# Mutating a minibinder against a fervidolysin-like prodomain protein

The target was a Campylobacterales protein containing a fervidolysin-like N-terminal prodomain, and the sequence used may be just one domain of it.

Target sequence: MKIITIFFLLLASFVHASDNYYYQNNKQIKLTPVNSILRGNTNIDYYVNDKKILIGVSDKLIVKFYESSNLQKYLLEFNATVEKVLDVNLYLLKVKDKKSTLDVTNKLSEKEDIEYAHPDFLKTIKQR

Starting minibinder, 86 residues: SDEEERRRREIKKKIKEILKEIIEDNRENGGSLEEMLEALQKEKEVIELAKEIGLSTDKIIKIFLFVVDIAEGGEYDDDDFDDYLQ

Here is the predicted structure of the unmutated complex.
Amino acid sequence: MKIITIFFLLLASFVHASDNYYYQNNKQIKLTPVNSILRGNTNIDYYVNDKKILIGVSDKLIVKFYESSNLQKYLLEFNATVEKVLDVNLYLLKVKDKKSTLDVTNKLSEKEDIEYAHPDFLKTIKQR
Amino acid sequence: SDEEERRRREIKKKIKEILKEIIEDNRENGGSLEEMLEALQKEKEVIELAKEIGLSTDKIIKIFLFVVDIAEGGEYDDDDFDDYLQ
């Protein structure tokens, strides 16, 4: 019983591992959540990146394939839809919930047939 | 040749200026990364200039994504463009 309990706690910790980052040039860029209640926006989660810049994460991401044969497979896997075709092998995807955008984007970035995946960041507010 | 190298430098300078303008317009008007990519793809001049120096549309999009201040903390300079347009 104790060994099984310890193993379960380790699994739970692994499942709760932070996914507050994104990939750029194969590097993980850390994101720190910001309380968005003061901004009044319900469709955007706000973060501060490692350069202290405020960025918004919606329910959309950009993905570039080397070739798109697995597109439909990934749409089913991640419960996503193609919002727009941006160019050859380049898509704007919509996920079901803004809370899953980073996780889906990061999992896509780790696929062998994907060149890059990136949240469709909102940079709507420049401090003037 | 010297003339080809001069032309190549002039093209890179023009591309840099157009990319900077797209980034600054987006910062002023607010928008998503997807909207900036749409603006980039509508810039026929940058697409044609890139082809002249052997840069594909895919490469220009990738350079743009990297230089847009998402990964670099909101600030960029000419060196960021120059390194990737080499």
């Amino acid at each position: 019983m104790k060994i099984i309990t310890i193993f379960f706690l380790l699994l739970a910790s692994f499942v709760h591992a932070s996914d507050n980052y994104y990939y750029q040039n194969n590097k993980q860029i850390k994101l720190t959540p910001v309380n968005s209640i003061l901004r009044g926006n319900t469709n955007i989660d706000y973060y501060v990146n490692d350069k202290k810049i405020l960025i918004g994460v919606s329910d959309k991401l950009i993905v570039k394939f080397y070739e798109s044969s697995n597109l439909q497979k990934y749409l089913l896997e991640f419960n996503a839809t193609v919002e727009k075709v941006l160019d050859v092998n380049l898509y704007l995807l919509k996920v079901k919930d803004k809370k899953s955008t980073l996780d889906v984007t990061n999992k896509l970035s780790e696929k062998e047939d994907i060149e890059y995946a990136h949240p469709d960041f909102l940079k709507t507010i420049k401090q003037r | 040749s010297d003339e080809e190298e001069r032309r190549r430098r002039e093209i890179k300078k023009k591309i840099k200026e157009i990319l900077k303008e797209i980034i600054e317009d987006n910062r002023e008007n607010g928008g998503s990364l997807e909207e900036m990519l749409e603006a980039l793809q509508k810039e026929k001049e940058v697409i044609e200039l890139a082809k002249e120096i052997g840069l594909s549309t895919d490469k220009i999009i990738k350079i743009f994504l990297f230089v847009v201040d998402i990964a670099e903390g909101g600030e960029y300079d000419d060196d960021d463009f120059d390194d990737y347009l080499q």

The site was a surface of strands and loops. Target residues I62, L86, L92, Y116 and H118 offered packing surfaces among the charged K84, D87, E115, D120 and K123, with Y22 and Q24 nearby. The binder approached mainly through helices 2 and 4.

Every structure and binding outcome described here was computed, and none was measured. In each round, a script mutated the best design so far, called the baseline. Mutated positions always belong to the binder, and their contact partners to the target.

## Round 1: R27K, L37V, D58S

In helix 1, R27 lay near the target's like-charged K126. L37 in helix 2 packed against I62, and D58 in helix 4 formed a salt bridge with K64 but sat close to the acidic D87.

The variant ranked better and became the baseline. In a shifted pose, K27 packed against I125, V37 had no consistent partner, and S58 only grazed K64 and D87. Relief of charge repulsion may have helped, though no single mutation could be credited.

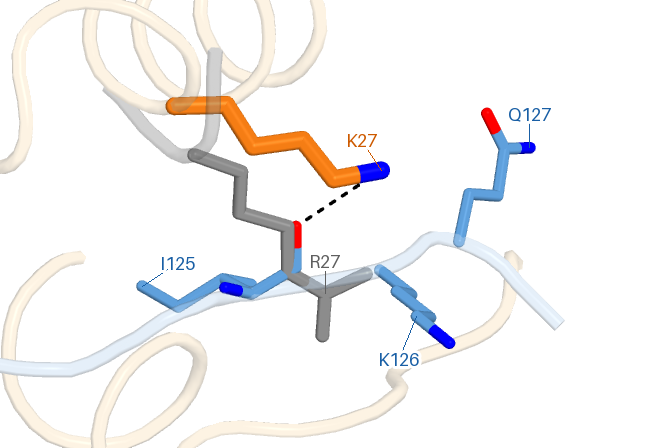
R27K near target I125, K126 and Q127, with the old side chain gray, the new one orange and target residues blue. In every panel, a dashed line is a polar contact in that particular model; only those that persist from model to model count as bonds in the text.

## Round 2: K62E, E72Q, D77E

In helix 4, K62 paired with target E115 and leaned on Y116, while E72 skirted K51, I53 and K123. Loop residue D77 formed a salt bridge with R128.

Computed binding went down, so the baseline stayed. Q72 reached F121, but E77 lost its partner and E62 faced the like charge of E115. Trading attraction for repulsion was a plausible cause.

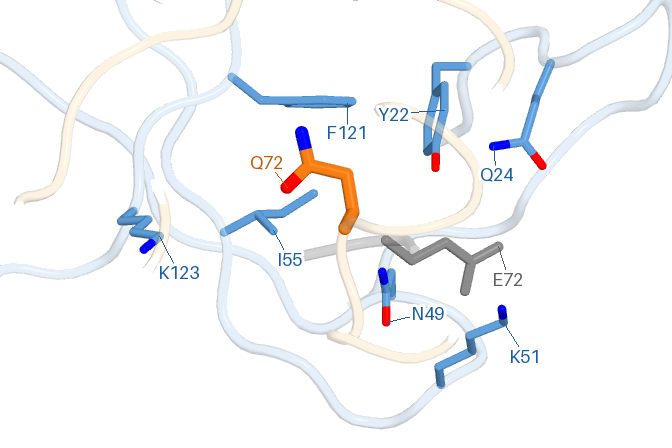
E72Q among target residues including K51, F121 and K123.

## Round 3: K62V, D69Y, I70H

Along helix 4, K62 bridged to target E115 and I70 packed against Q24. D69 hydrogen-bonded to Y22, Q24 and H118 and paired with K123.

Predicted binding was far weaker, and the variant was dropped. V62 kept only Y116, H70 hardly reached Q24, and Y69 lay against Y22, H118 and F121. The added aromatic packing may not have repaid the lost salt bridges.

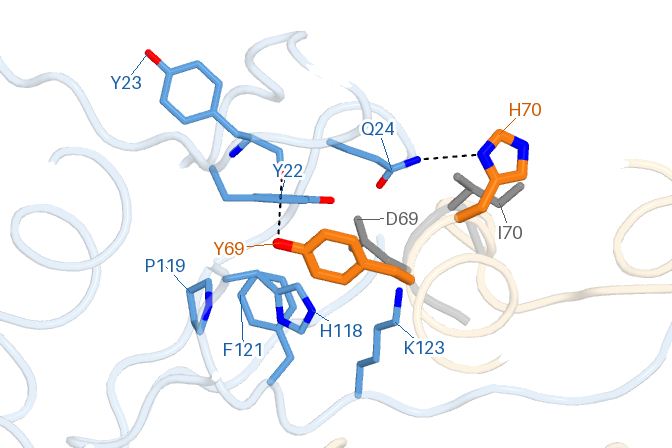
D69Y and I70H with target residues including Y22, Q24, H118 and K123.

## Round 4: A71E, E75Q

A71 in helix 4 had no lasting target contact, whereas loop residue E75 rested against K126 and R128.

The ranking was essentially unchanged, and the baseline was retained. The pose shifted, with neither new side chain engaging the target, which suggested that E75's contacts were dispensable at this stage.

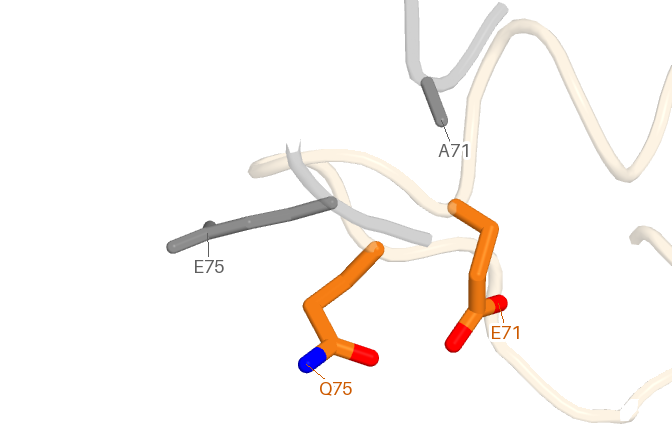
E75Q and A71E, with the old binder overlaid on the new pose and no target residue near enough to draw.

## Round 5: F66M, A71I, G73S

In helix 4, F66 packed against target N25, A71 had no regular partner, and G73 brushed I53 and T124.

By the model, this variant was more likely to bind, and it became the baseline. M66 kept N25, S73 met K51, and I71 remained unengaged. The pose moved, giving binder D69 a hydrogen bond to N49 and L65 a backbone hydrogen bond to Q24. Serine favors helices more than glycine does, so a steadier helix may have contributed.

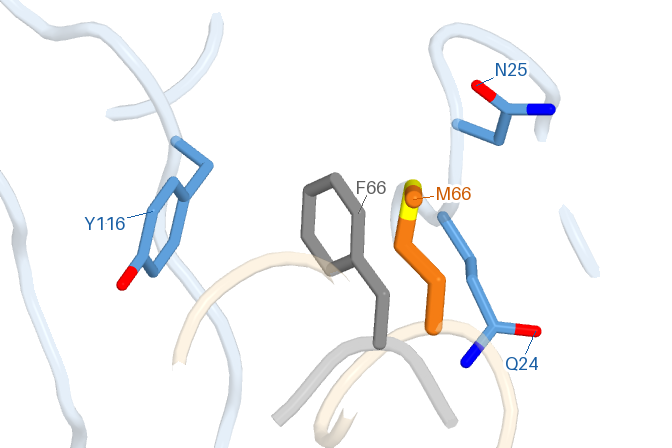
F66M beside target Q24, N25 and Y116.

## Round 6: L33Q, E34F, D69Y

In helix 2, L33 packed against target H118, F121 and K123, while E34 paired with K84 and lay on L86 and L92. D69 hydrogen-bonded to Y22 and N49 and bridged to K123.

Computed binding held about level, leaving the baseline in place. Q33 and F34 preserved the backbone hydrogen bonds to D120. F34 covered K84, L86 and L92, and Y69 packed against I53, I55 and F121. Here, new packing may have offset the lost salt bridges.

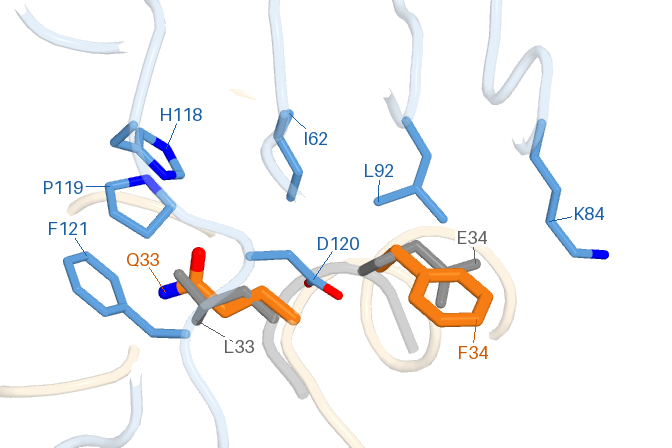
E34F and L33Q with target residues including K84, L92, D120 and F121.

## Round 7: S32D, E34D, M66I

S32, in the loop before helix 2, hydrogen-bonded to target D120. E34 paired with K84 close to that same aspartate, and M66 touched N25.

The variant ranked far worse and was discarded. No reliable pose emerged, so contacts could not explain the result, although another acid beside D120 would be expected to repel it.

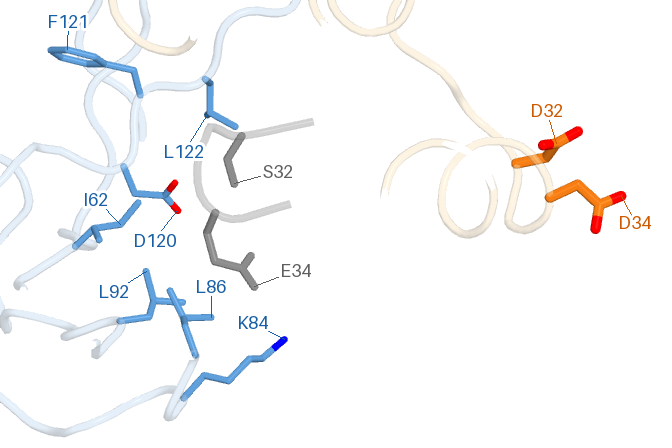
E34D and S32D overlaid on the earlier design's pose, near target K84, L86 and D120.

## Round 8: S32L, Q41E, D69E

S32 hydrogen-bonded to target D120, and Q41 in helix 2 to the backbone of L86. D69 engaged Y22, N49, I53 and K123.

Computed binding fell sharply, and the baseline stood. The model could not place the binder with confidence. Leucine lacks serine's hydroxyl and glutamate lacks glutamine's amide donor, so both hydrogen bonds were probably forfeited.

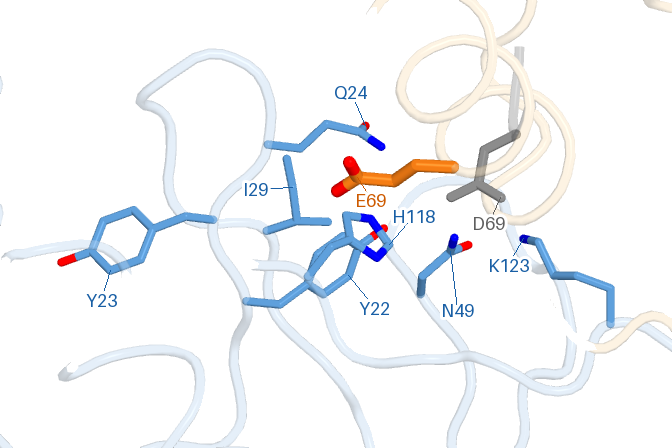
D69E overlaid on the earlier design's pose, near target Y22, Q24, N49 and K123.

## Round 9: E38D, S73D

E38 in helix 2 paired with target K84 and packed against L86. S73 rested on K51.

Predicted binding was weaker, so neither mutation was kept. The shorter D38 retained the salt bridge but lost L86, and D73 only skimmed K51 and I53. Suitable charge apparently did not replace close packing.

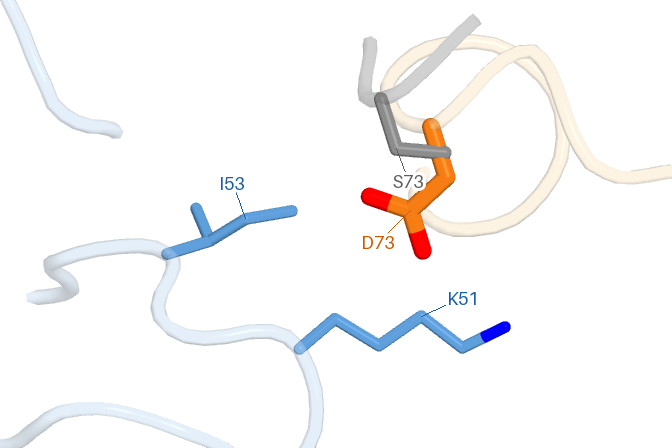
S73D beside target K51 and I53.

## Round 10: E34H, I61M, L65A

E34 contacted target K84, L86, L92 and D120. In helix 4, I61 packed against L90, and L65 lay on Y116 with its backbone bonded to Q24.

This design was far less likely to bind, by the model, and was set aside. Its pose was uncertain. Alanine probably left a gap over Y116, though the other mutations could also have mattered.

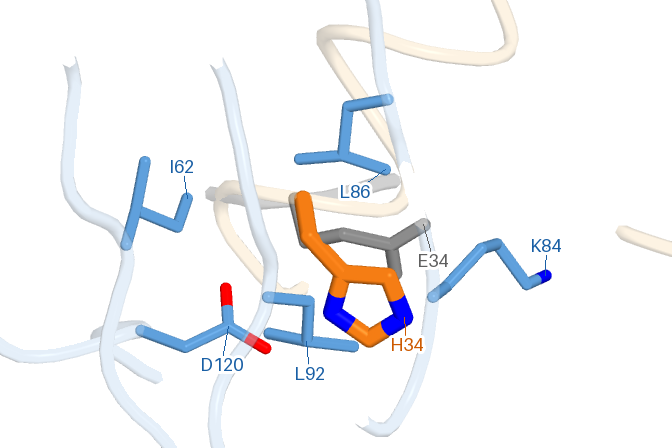
E34H among target I62, K84, L86, L92 and D120.

## Round 11: K27R, L33N, L65E

K27 grazed target K123 and T124. L33 packed against H118, F121 and K123, and L65 against Y116.

The variant ranked far below the baseline, which was retained. With no dependable pose, the cause remained open. One possibility was the cost of burying a charge at position 65 while also shortening the side chain at 33.

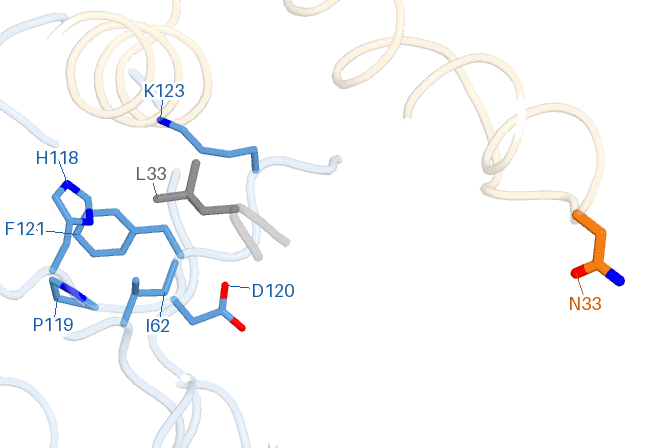
L33N overlaid on the earlier design's pose, near target I62, H118 and F121.

## Round 12: N29Q, L33V, E72M

N29 in helix 1 lay just within reach of target K126. L33 sat against H118, F121 and K123, while E72 packed on I53 and paired with K123.

Predicted binding was much weaker, and the mutations were dropped. Q29 brushed K123, V33 stayed well packed, and M72 met F121 and K123. The salt bridge vanished, however, as did the hydrogen bonds from binder S32 and Q41. These polar losses may have outweighed the packing.

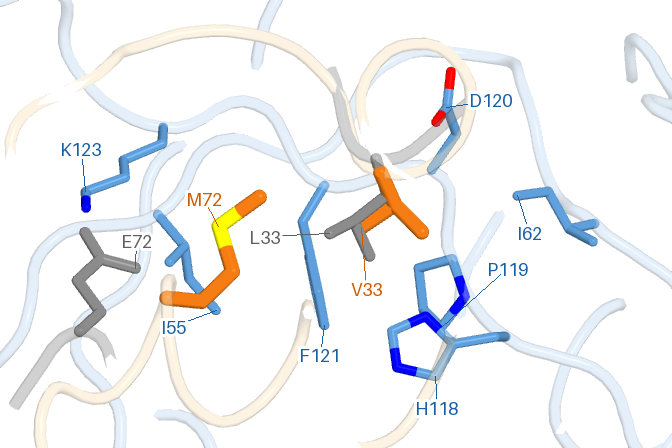
L33V and E72M with target residues including I62, H118, F121 and K123.

## Round 13: S32A, S58G, E72A

S32 hydrogen-bonded to target D120, S58 lightly touched K64, and E72 bridged to K123.

Computed binding declined, and the baseline remained. A32 packed against L122, G58 grazed D87, and A72 met I125. Neither alanine could reproduce its predecessor's polar contact, and glycine may have loosened helix 4.

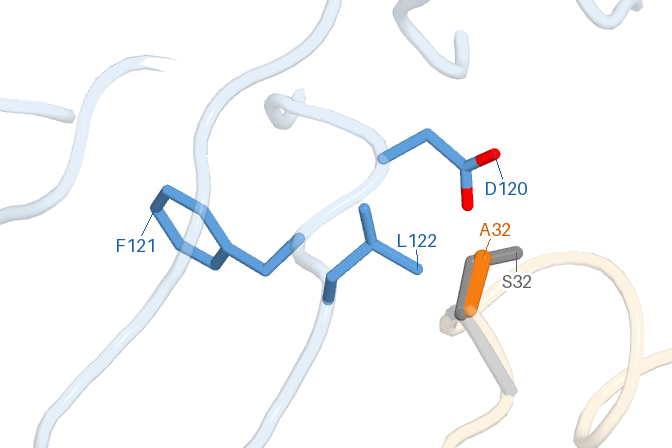
S32A beside target D120, F121 and L122.

## Round 14: Q41V, E72R

Q41 hydrogen-bonded to the backbone of target L86, and E72 contacted I53 and K123.

The design ranked far worse and was not pursued. The model settled on no convincing pose. Valine could not supply the hydrogen bond, and arginine would probably have repelled K123.

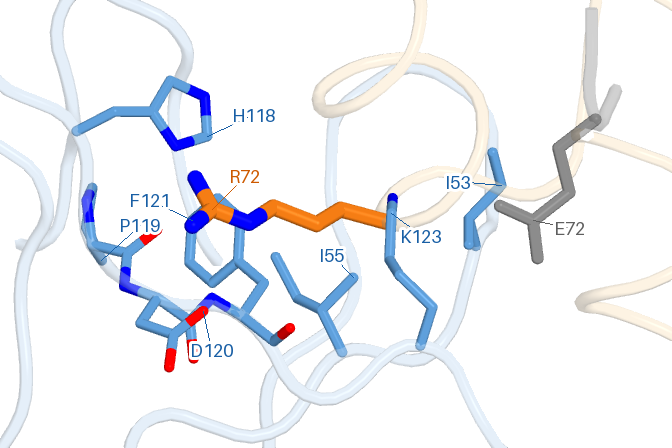
E72R overlaid on the earlier design's pose, near target I53, F121 and K123.

## Round 15: K27R, G30V

K27 made glancing contact with target K123 and T124, as did loop residue G30 with L122, T124 and K126.

The model judged binding less likely, so the baseline was kept. R27 skimmed T124 and K126, while V30 had no stable partner. These faint contacts explained little, though valine may have strained a turn suited to glycine.

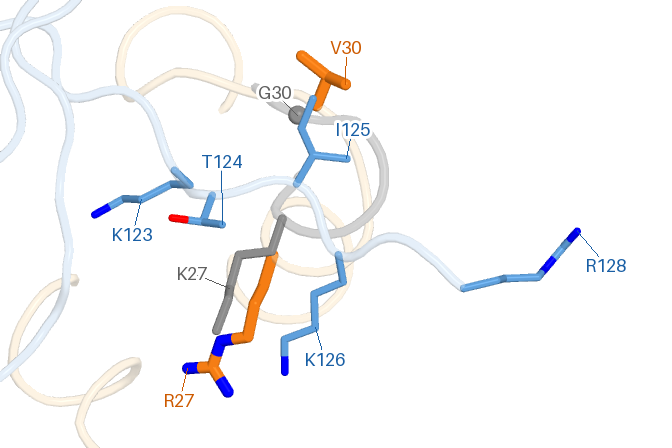
K27R and G30V near target K123, T124, I125, K126 and R128.

## Round 16: S32D, L33E, E34D

These consecutive residues all hydrogen-bonded to target D120, S32 through its side chain and the others through their backbones. L33 also packed on H118 and F121, and E34 paired with K84.

Computed binding dropped steeply, and the variant was rejected. No trustworthy pose was found. A run of acids facing D120 probably created strong repulsion.

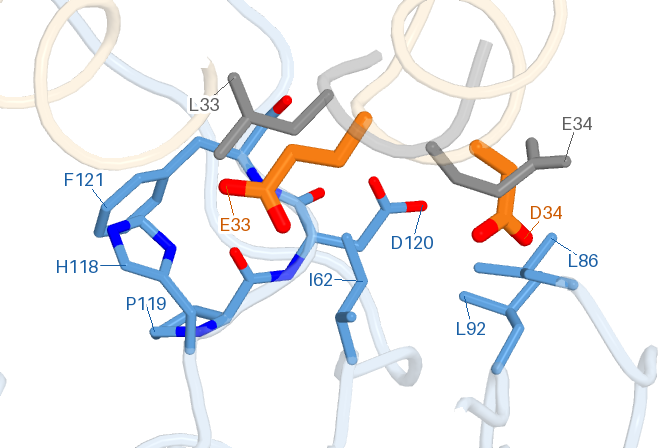
L33E and E34D overlaid on the earlier design's pose, near target I62, H118 and D120.

## Round 17: L65I, I70L

In helix 4, L65 packed against target Y116 and made a backbone hydrogen bond to Q24. I70 scarcely reached K51.

Predicted binding was stronger, making this the new baseline. I65 spanned Y116 and H118, and L70 packed against Q24. Elsewhere, binder N26 gained a backbone hydrogen bond to K123, and L33 shifted toward I62 and D120. Because each mutation swapped isomers, improved shape fit was a likely explanation.

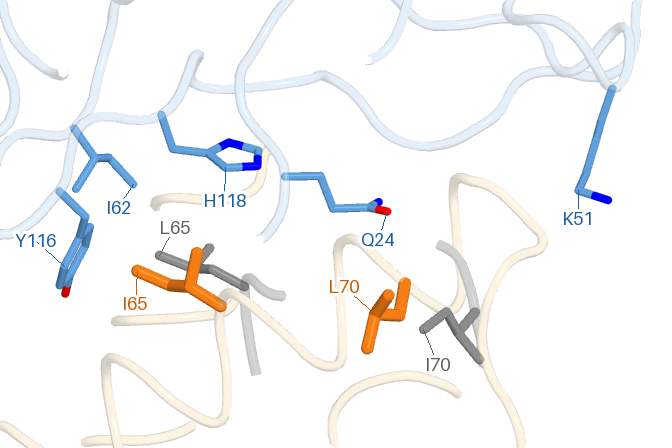
L65I and I70L with target Q24, K51, I62, Y116 and H118.

## Round 18: D69N, S73T

D69 now hydrogen-bonded to target Y22 and Q24. S73 bonded to Q24 and, through its backbone, to N49.

The variant ranked worse, and the baseline held. N69 bonded to H118 instead, while T73 packed against Y22 and kept only the N49 bond. Binder E75 also lost its salt bridge with K51. Even these conservative mutations seemed to disrupt the polar network around Q24.

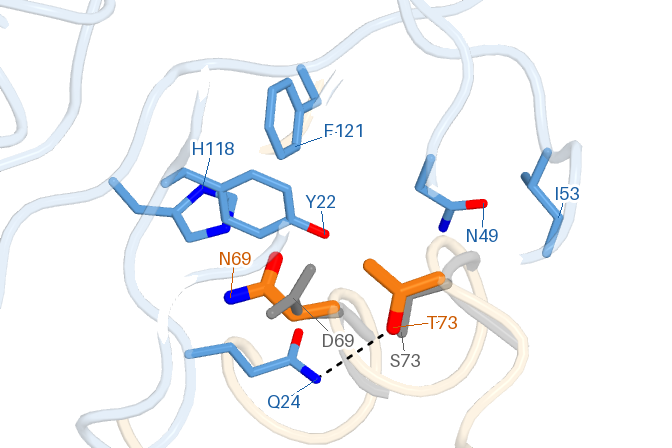
D69N and S73T with target residues including Y22, Q24, N49 and H118.

## The final design

The best design came from round 17 and carried R27K, L37V, D58S, L65I, F66M, I70L, A71I and G73S. It ranked far better than the start, with a confidently predicted interface.

Final sequence: SDEEERRRREIKKKIKEILKEIIEDNKENGGSLEEMVEALQKEKEVIELAKEIGLSTSKIIKIFIMVVDLIESGEYDDDDFDDYLQ

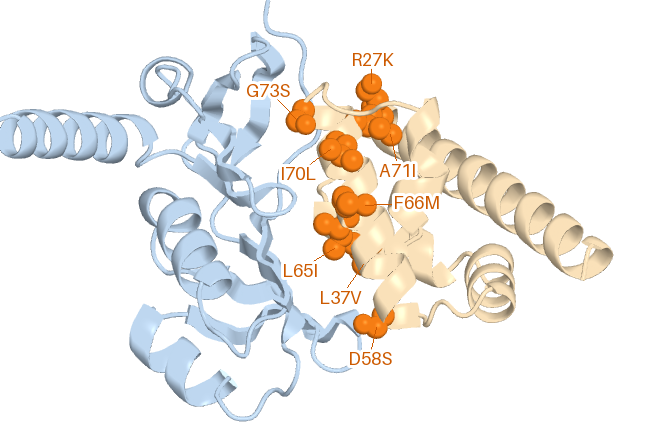
The final complex, with the target pale blue, the binder pale orange and side chains that differ from the start as orange spheres.

## What this target wants

The predictions favored a binder anchored on the target's D120–K123 loop through the backbone of residues 31, 33 and 34. They preferred a small hydrogen-bonding serine at 32 and leucine at 33, against I62 and H118. Along helix 2, they favored glutamates at 34 and 38 for K84 and an amide donor at 41 for the L86 backbone.

On helix 4, the preferred pattern was aliphatic side chains at 61, 65 and 70, against L90, Y116 and Q24 respectively, with lysine at 62 facing E115. Aspartate at 69 and serine at 73 suited the polar patch around Y22, Q24 and N49. Q33, F34 and Y69 were tolerated together, without a predicted gain.

The predictions argued against extra acids near D120, an acid facing E115, and a small or charged residue at 65. Every variant that replaced S32, Q41, K62 or E72 also ranked worse. Since mutations always came in groups, these preferences remained inferences about the individual positions.